The target is the C2 domain of the rat protein Piccolo.

Target sequence: VMGEIKLALKKEMKTDGEQLIVEILQCRNITYKFKSPDHLPDLYVKLYVINISTQKKVIKKKTRVCRHDREPSFNETFRFSLSPAGHSLQILLFSNGGKFMKKTLIGEACIWLDKVDLRKRIVNWH

Starting nanobody, numbered sequentially rather than by an antibody scheme: QVQLVESGGALVQPGGSLRLSCAASGFTVSLNSVRWYRQAPGKEREWVATIVPLSGTTAYEDSVKGRFTISRDDARNTVYLQMNSLKPEDTAVYYCAKPLGRVSFIGGPNSWGQGTQVTVSS

Co-folded model of the target and the binder:
């Protein structure tokens, strides 16, 4: 089962320091472990910014839930007041199981922010 | 060269416990996602559990939640699967896996270990 996630990363220089900007744009072709071809999942993304040396989550955020949609267009922007250096961005795509079931992990990404050119907007598909 | 070597599979009675080990070489377990999958005879391989890099956030397939725990030992470069309250339907070959890319889906391509057999039978 394949799937794709589109996101954009950028840093901006502000008077009080650097700002990391993360856009969670769209998923498509998400077909993992659904009960039938007609079943449409409720999807959302969690994101964490992790300090690499301490391995601690320094920021955590999530998108809204896009209901009954295998190709959600979240188009959500998250702005964080921190220097991206020495940090990684973890992206986790979840299917919401409703009130009687727990969430299920569909996919993940780990992006080392020191290895990405953040001077300009970067848009990535898997 | 990436290698994953599973061990610890055994025959256990229902309700029993077992800990599986996945010794990794060629990559660092704290810097990569590591996953457990299982395959019962005549069935497709299915995802069981994941531990993500750095933070060590974990996730589990619904039928094992609360019974199985994935963990890692960074010093030994080893990932574990603690399996409690074992049931006959847990009988399978268990595989340790590392996704090939930094962006990956649970059903996507992996580097695989050879597998270790777990049998739950009275």
């Amino acid at each position: 089962v394949m799937g794709e996630i589109k996101l954009a990363l950028k840093k901006e220089m502000k008077t009080d320091g650097e700002q990391l900007i993360v856009e969670i744009l769209q998923c498509r072709n998400i077909t993992y472990k659904f009960k039938s071809p007609d079943h449409l999942p409720d999807l959302y993304v969690k994101l964490y910014v992790i300090n690499i040396s301490t391995q601690k989550k320094v920021i955590k955020k999530k998108t809204r839930v896009c209901r009954h949609d295998r190709e959600p267009s979240f188009n959500e922007t998250f702005r964080f007041s921190l220097s991206p250096a020495g940090h990684s961005l973890q992206i986790l795509l979840f299917s919401n199981g409703g009130k009687f079931m727990k969430k299920t992990l569909i996919g993940e990404a780990c992006i080392w922010l020191d290895k990405v050119d953040l001077r300009k907007r970067i848009v990535n598909w898997h | 060269q990436v290698q994953l070597v599973e061990s610890g599979g055994a025959l256990v009675q229902p309700g029993g416990s077992l800990r599986l080990s996945c010794a990794a070489s060629g990559f660092t377990v704290s810097l990569n996602s590591v996953r457990w999958y299982r395959q019962a005879p005549g069935k497709e391989r299915e995802w069981v559990a994941t531990i993500v890099p750095l933070s060590g956030t974990t996730a589990y397939e619904d039928s094992v939640k609360g019974r199985f725990t994935i963990s890692r030992d960074d010093a030994r470069n080893t990932v574990y699967l603690q399996m409690n309250s074992l049931k006959p339907e847990d009988t399978a070959v268990y595989y340790c896996a590392k996704p090939l890319g930094r962006v990956s889906f649970i059903g996507g391509p992996n580097s695989w270990g050879q597998g270790t057999q777990v049998t739950v039978s009275s």

Every structure and every change in binding described here is predicted, not measured.

What does S55E, in the binder's CDR2 loop, do to binding? It is predicted to impair it. Serine rests against target K57 and hydrogen bonds to Q90. Glutamate forms a salt bridge with target K57, touches I50 and makes a backbone hydrogen bond with Q55, but gives up Q90. That loss may outweigh the gains. The starting sequence remains the working design.

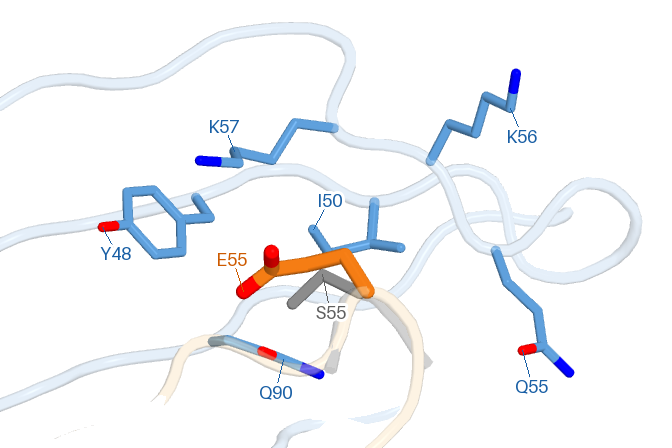
S55E beside target I50, Q55, K57 and Q90, with the old side chain in gray, the new one in orange and target residues in blue. These views use one predicted model apiece and draw its polar contacts as dashes; the text counts only contacts that most of the models share.

Should the P53G mutant, also in CDR2, bind worse than the working design? No, it is predicted to bind better. Glycine keeps the backbone hydrogen bond to target Q90 and loses proline's contact with C110. Next door, binder V52 now settles against target L92 and E108, while framework W47 reaches target T104. Some other contacts go, but removing the rigid ring may let the loop sit more comfortably. P53G is carried forward.

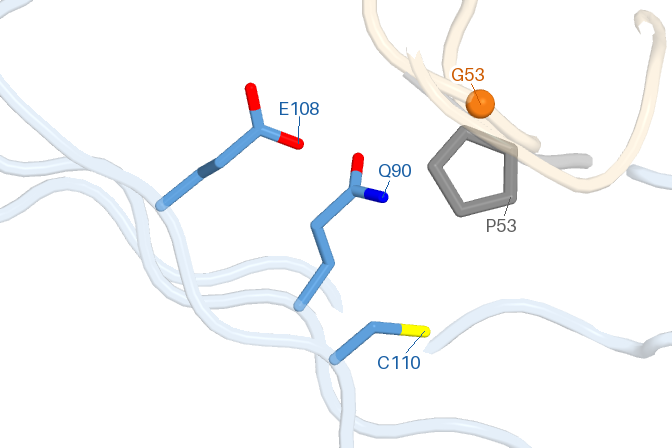
P53G with target Q90, E108 and C110.

Would V52H help or hurt the interaction? It is predicted to hurt badly. This CDR2 valine lies against target Q90, L92 and E108, and with histidine in its place the binder has no reliable modelled position. A larger, polar ring probably fits poorly where a compact hydrocarbon sat.

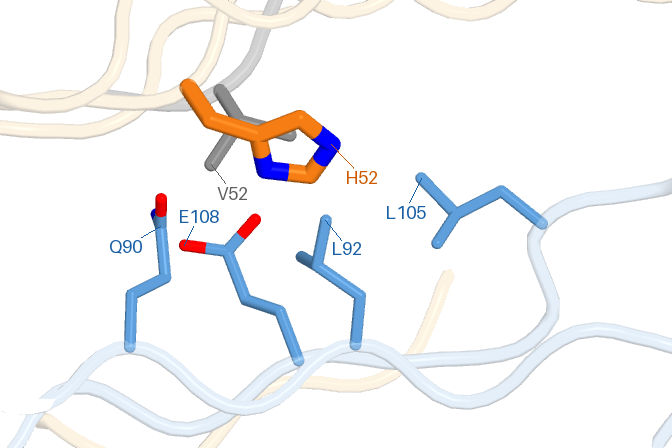
V52H among target Q90, L92, L105 and E108.

How does the CDR3 mutant S104G compare with the working design? It is expected to underperform. Serine's backbone hydrogen bonds to that of target E108, in a strand, whereas glycine holds no lasting contact with the target. Glycine has the same backbone groups, so its extra flexibility is the likely problem. A new hydrogen bond between binder S55 and target K57 does not appear to compensate.

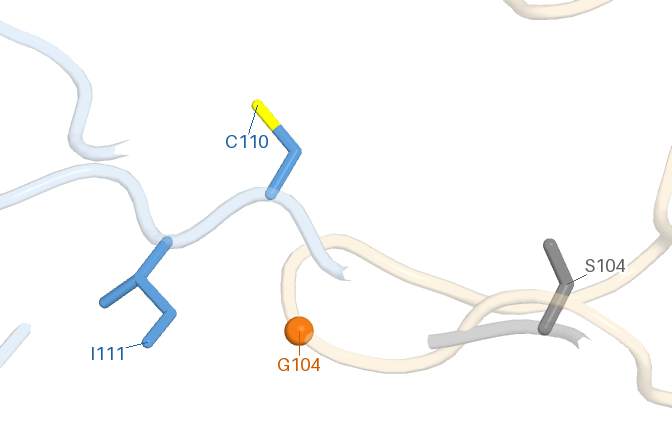
S104G near target C110 and I111, with the old binder overlaid on the new pose.

Back in CDR2, what does V52N do to binding? It sharply impairs predicted binding. Valine's fit against target Q90, L92 and E108 gives way to an uncertain placement of the binder. Asparagine is close to valine in size, which suggests that this spot needs a nonpolar side chain as well as a compact one.

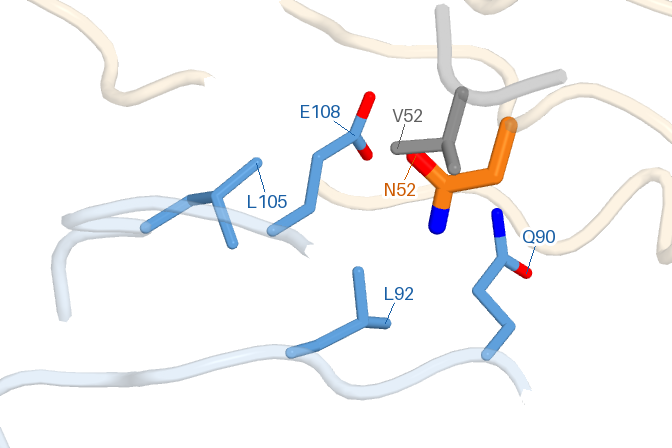
V52N with target Q90, L92, L105 and E108.

Should I106P, in the binder's CDR3, weaken binding? Yes, the prediction is far worse than for the working design. The isoleucine touches target Y32 and pairs backbone to backbone with the target's own I106. The mutant finds no convincing pose. Proline lacks an amide hydrogen and restricts the backbone, so it plausibly disrupts this strand-like pairing.

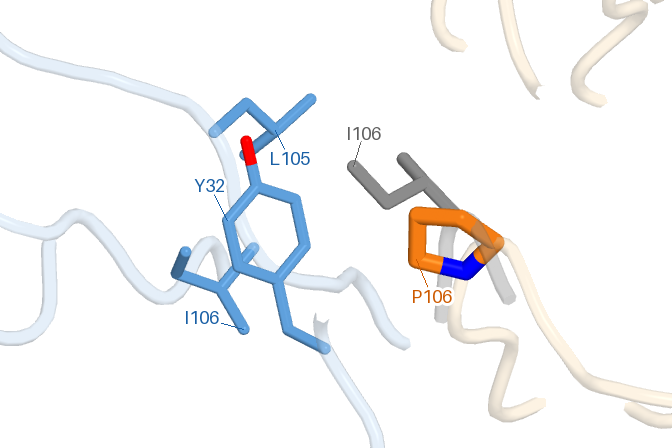
Binder I106P beside target Y32, L105 and I106.

Would V103T, in the same loop, help or hurt? Neither, really: predicted binding is about the same. Threonine has valine's branched shape and sits against the same target residues, A109 and H126. Its hydroxyl seems to be tolerated without adding anything, and the working design keeps valine.

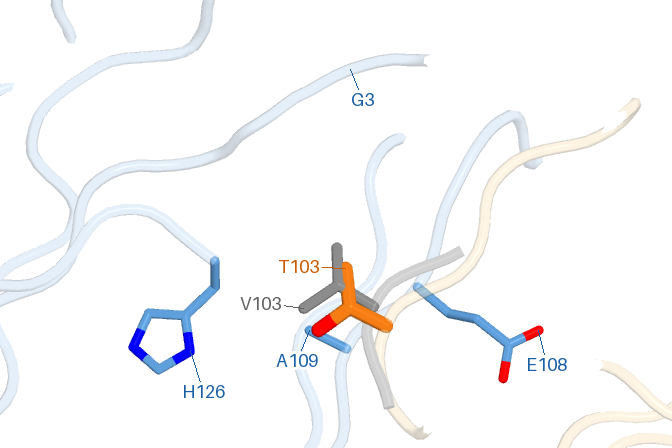
V103T next to target A109 and H126.

How does R102Y measure up against the working design? It is predicted to fall short. This CDR3 position keeps its backbone hydrogen bond with target C110, and the ring adds packing against C110 and I111. Elsewhere, binder K65 loses its packing with target K102, and binder F105 with target I106. Extra contact at one position need not improve the whole interface.

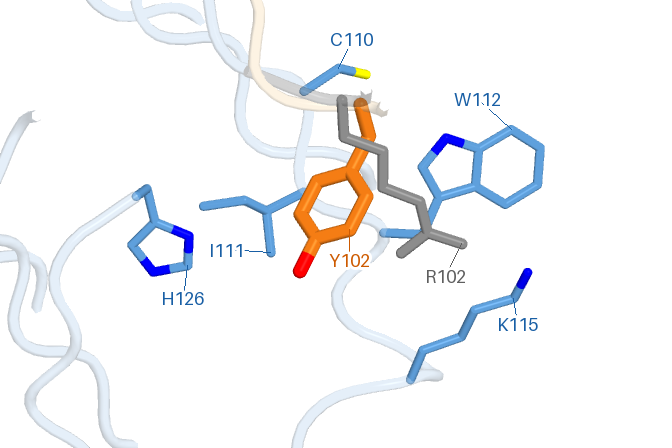
R102Y with target C110, I111, W112 and K115.

What is the effect of S55Y in CDR2? It improves predicted binding. In the working design, serine touches target Y48 and hydrogen bonds to Q90. Tyrosine spreads across target Y48, V58 and K60, hydrogen bonds to K60, and holds Q90 through a backbone hydrogen bond. A broad ring with a polar tip seems well suited to this partly greasy, partly charged patch. Binder L31 also gains contact with target I52 and W112, although binder V52 and G53 let go of Q90. S55Y joins P53G in the working design.

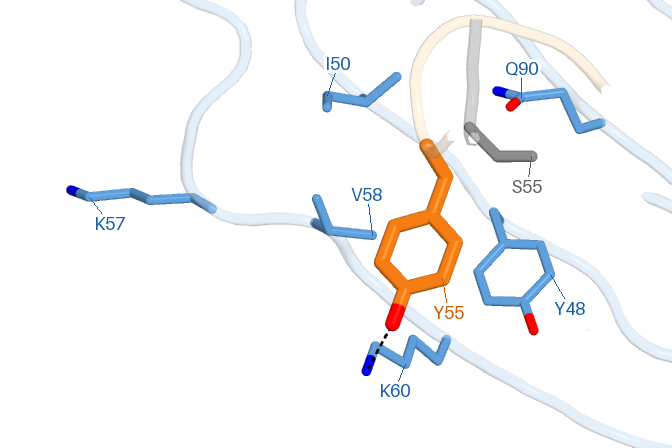
S55Y among target Y48, V58, K60 and Q90.

Should the V52D mutant bind worse than this updated design? Yes, it is predicted to bind far worse. Valine lies against target L92 and E108, while aspartate leaves the binder without a dependable pose. A negative charge pressed between a leucine and a glutamate would probably both lose its surrounding water and meet repulsion.

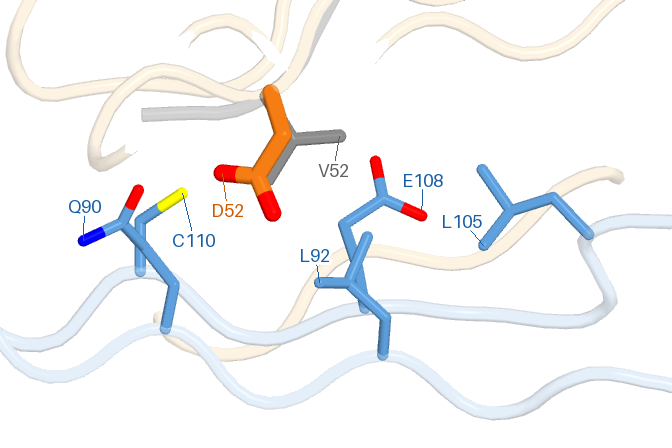
V52D overlaid on the earlier design's pose, near target Q90, L92 and E108.

Would V103L in CDR3 help or hurt? It is expected to hurt. Leucine retains valine's contacts with target A109 and H126 and extends to L7 and N124, while a salt bridge from framework E44 to target K33 disappears. Since threonine is tolerated here, the site may prefer a short side chain that branches close to the backbone, a shape that favors extended strands.

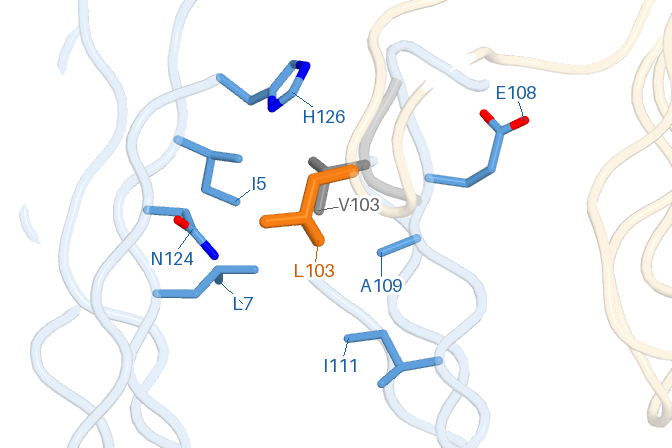
V103L with target L7, A109, N124 and H126.

How does F105R fare against the working design? It is predicted to bind less well. This CDR3 phenylalanine nestles among target M2, G3, E4, I5, I30, L93 and I106. Arginine keeps only M2 and G3, adding a hydrogen bond to the M2 backbone, and the binder's E44 salt bridge is lost. A flexible, charged side chain seems a poor substitute for a ring in this largely hydrophobic pocket.

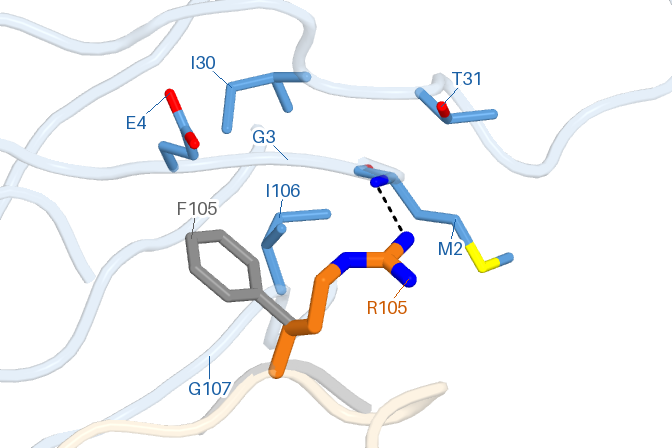
F105R among target M2, G3, E4, I30 and I106.

What does the binder mutation I106F do? It greatly impairs predicted binding. Isoleucine now packs against target L105 and I106 and shares a backbone hydrogen bond with the latter. Phenylalanine touches target M2, I106 and G107, but that bond is gone and the binder shifts. Binder T50 comes away from target L105, and binder E44 from target K33. As with proline, the likely cause is disturbed backbone pairing, this time through bulk.

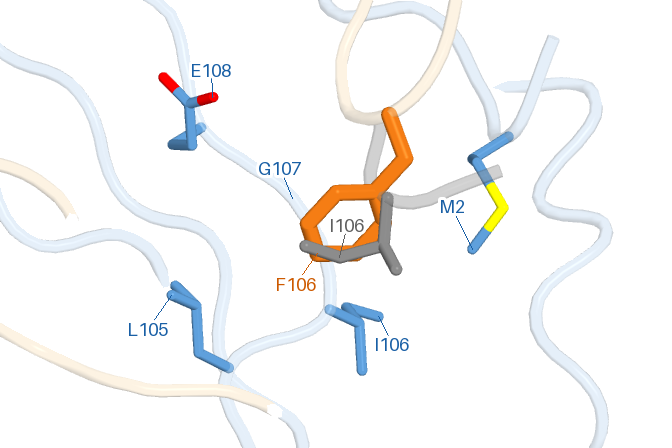
Binder I106F near target M2, L105, I106 and G107.

Should R102S in CDR3 leave binding weaker than in the working design? Yes, it is predicted to be weaker. Serine preserves the backbone hydrogen bond with target C110, and the only contact lost is the salt bridge between binder E44 and target K33. The local contacts do not explain why arginine does better than both serine and tyrosine.

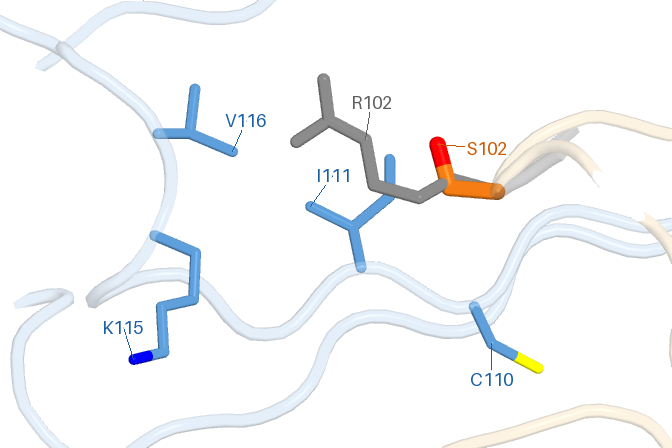
R102S beside target C110, I111, K115 and V116.

Would Y55T in CDR2 help or hurt? It hurts predicted binding by a wide margin. Threonine hydrogen bonds to target Q90 and touches I50 and K57, but abandons tyrosine's contacts with Y48, V58 and K60. Binder F105 and I106 lose some packing too. Holding Q90 is apparently not enough to replace the reach of the ring.

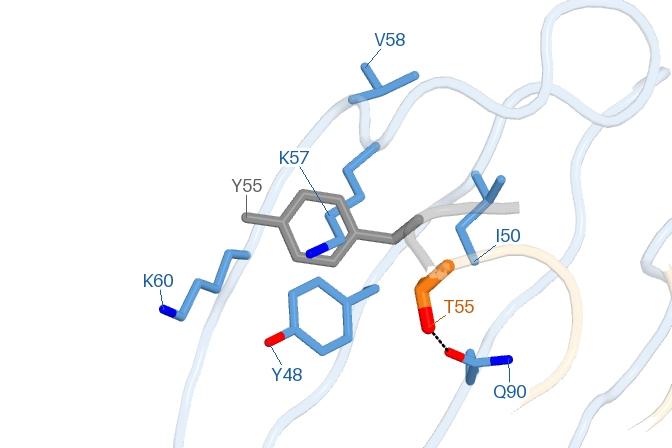
Y55T with target Y48, I50, K57, V58, K60 and Q90.

The best design overall carries P53G and S55Y. It is predicted to bind far better than the starting nanobody, with a confidently modelled interface.

Final sequence: QVQLVESGGALVQPGGSLRLSCAASGFTVSLNSVRWYRQAPGKEREWVATIVGLYGTTAYEDSVKGRFTISRDDARNTVYLQMNSLKPEDTAVYYCAKPLGRVSFIGGPNSWGQGTQVTVSS

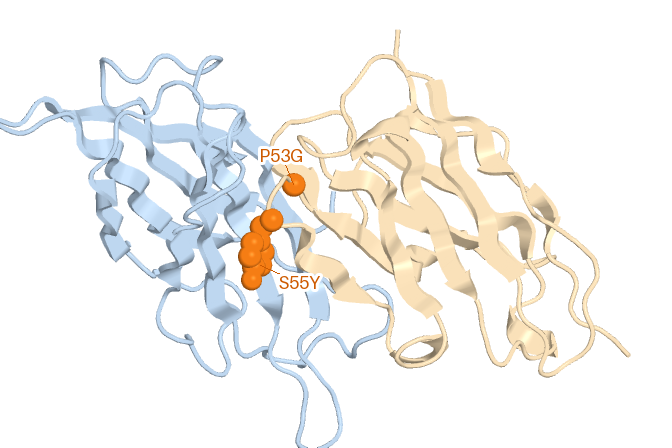
The final complex, with the target in pale blue, the binder in pale orange and the changes from P53G and S55Y marked as orange spheres.

So what does this target want from a binder? The predictions favor a CDR3 that runs along a target strand, with binder R102, S104 and I106 making backbone hydrogen bonds to target C110, E108 and I106, respectively. Side chains matter even here: arginine is preferred to tyrosine or serine at 102, serine to glycine at 104, and isoleucine, strongly, to proline or phenylalanine at 106. In between, binder position 103 suits a short, branched valine or threonine better than leucine, and 105 suits a hydrophobic ring better than charged arginine.

In CDR2, the predictions favor compact, nonpolar valine at 52 against target L92 and E108, glycine over proline at 53, and tyrosine at 55 spanning target Y48, V58 and K60. Above all, they argue against putting a polar or charged residue at binder position 52, trading the ring at 55 for a small side chain, or disturbing the backbone pairing at 106.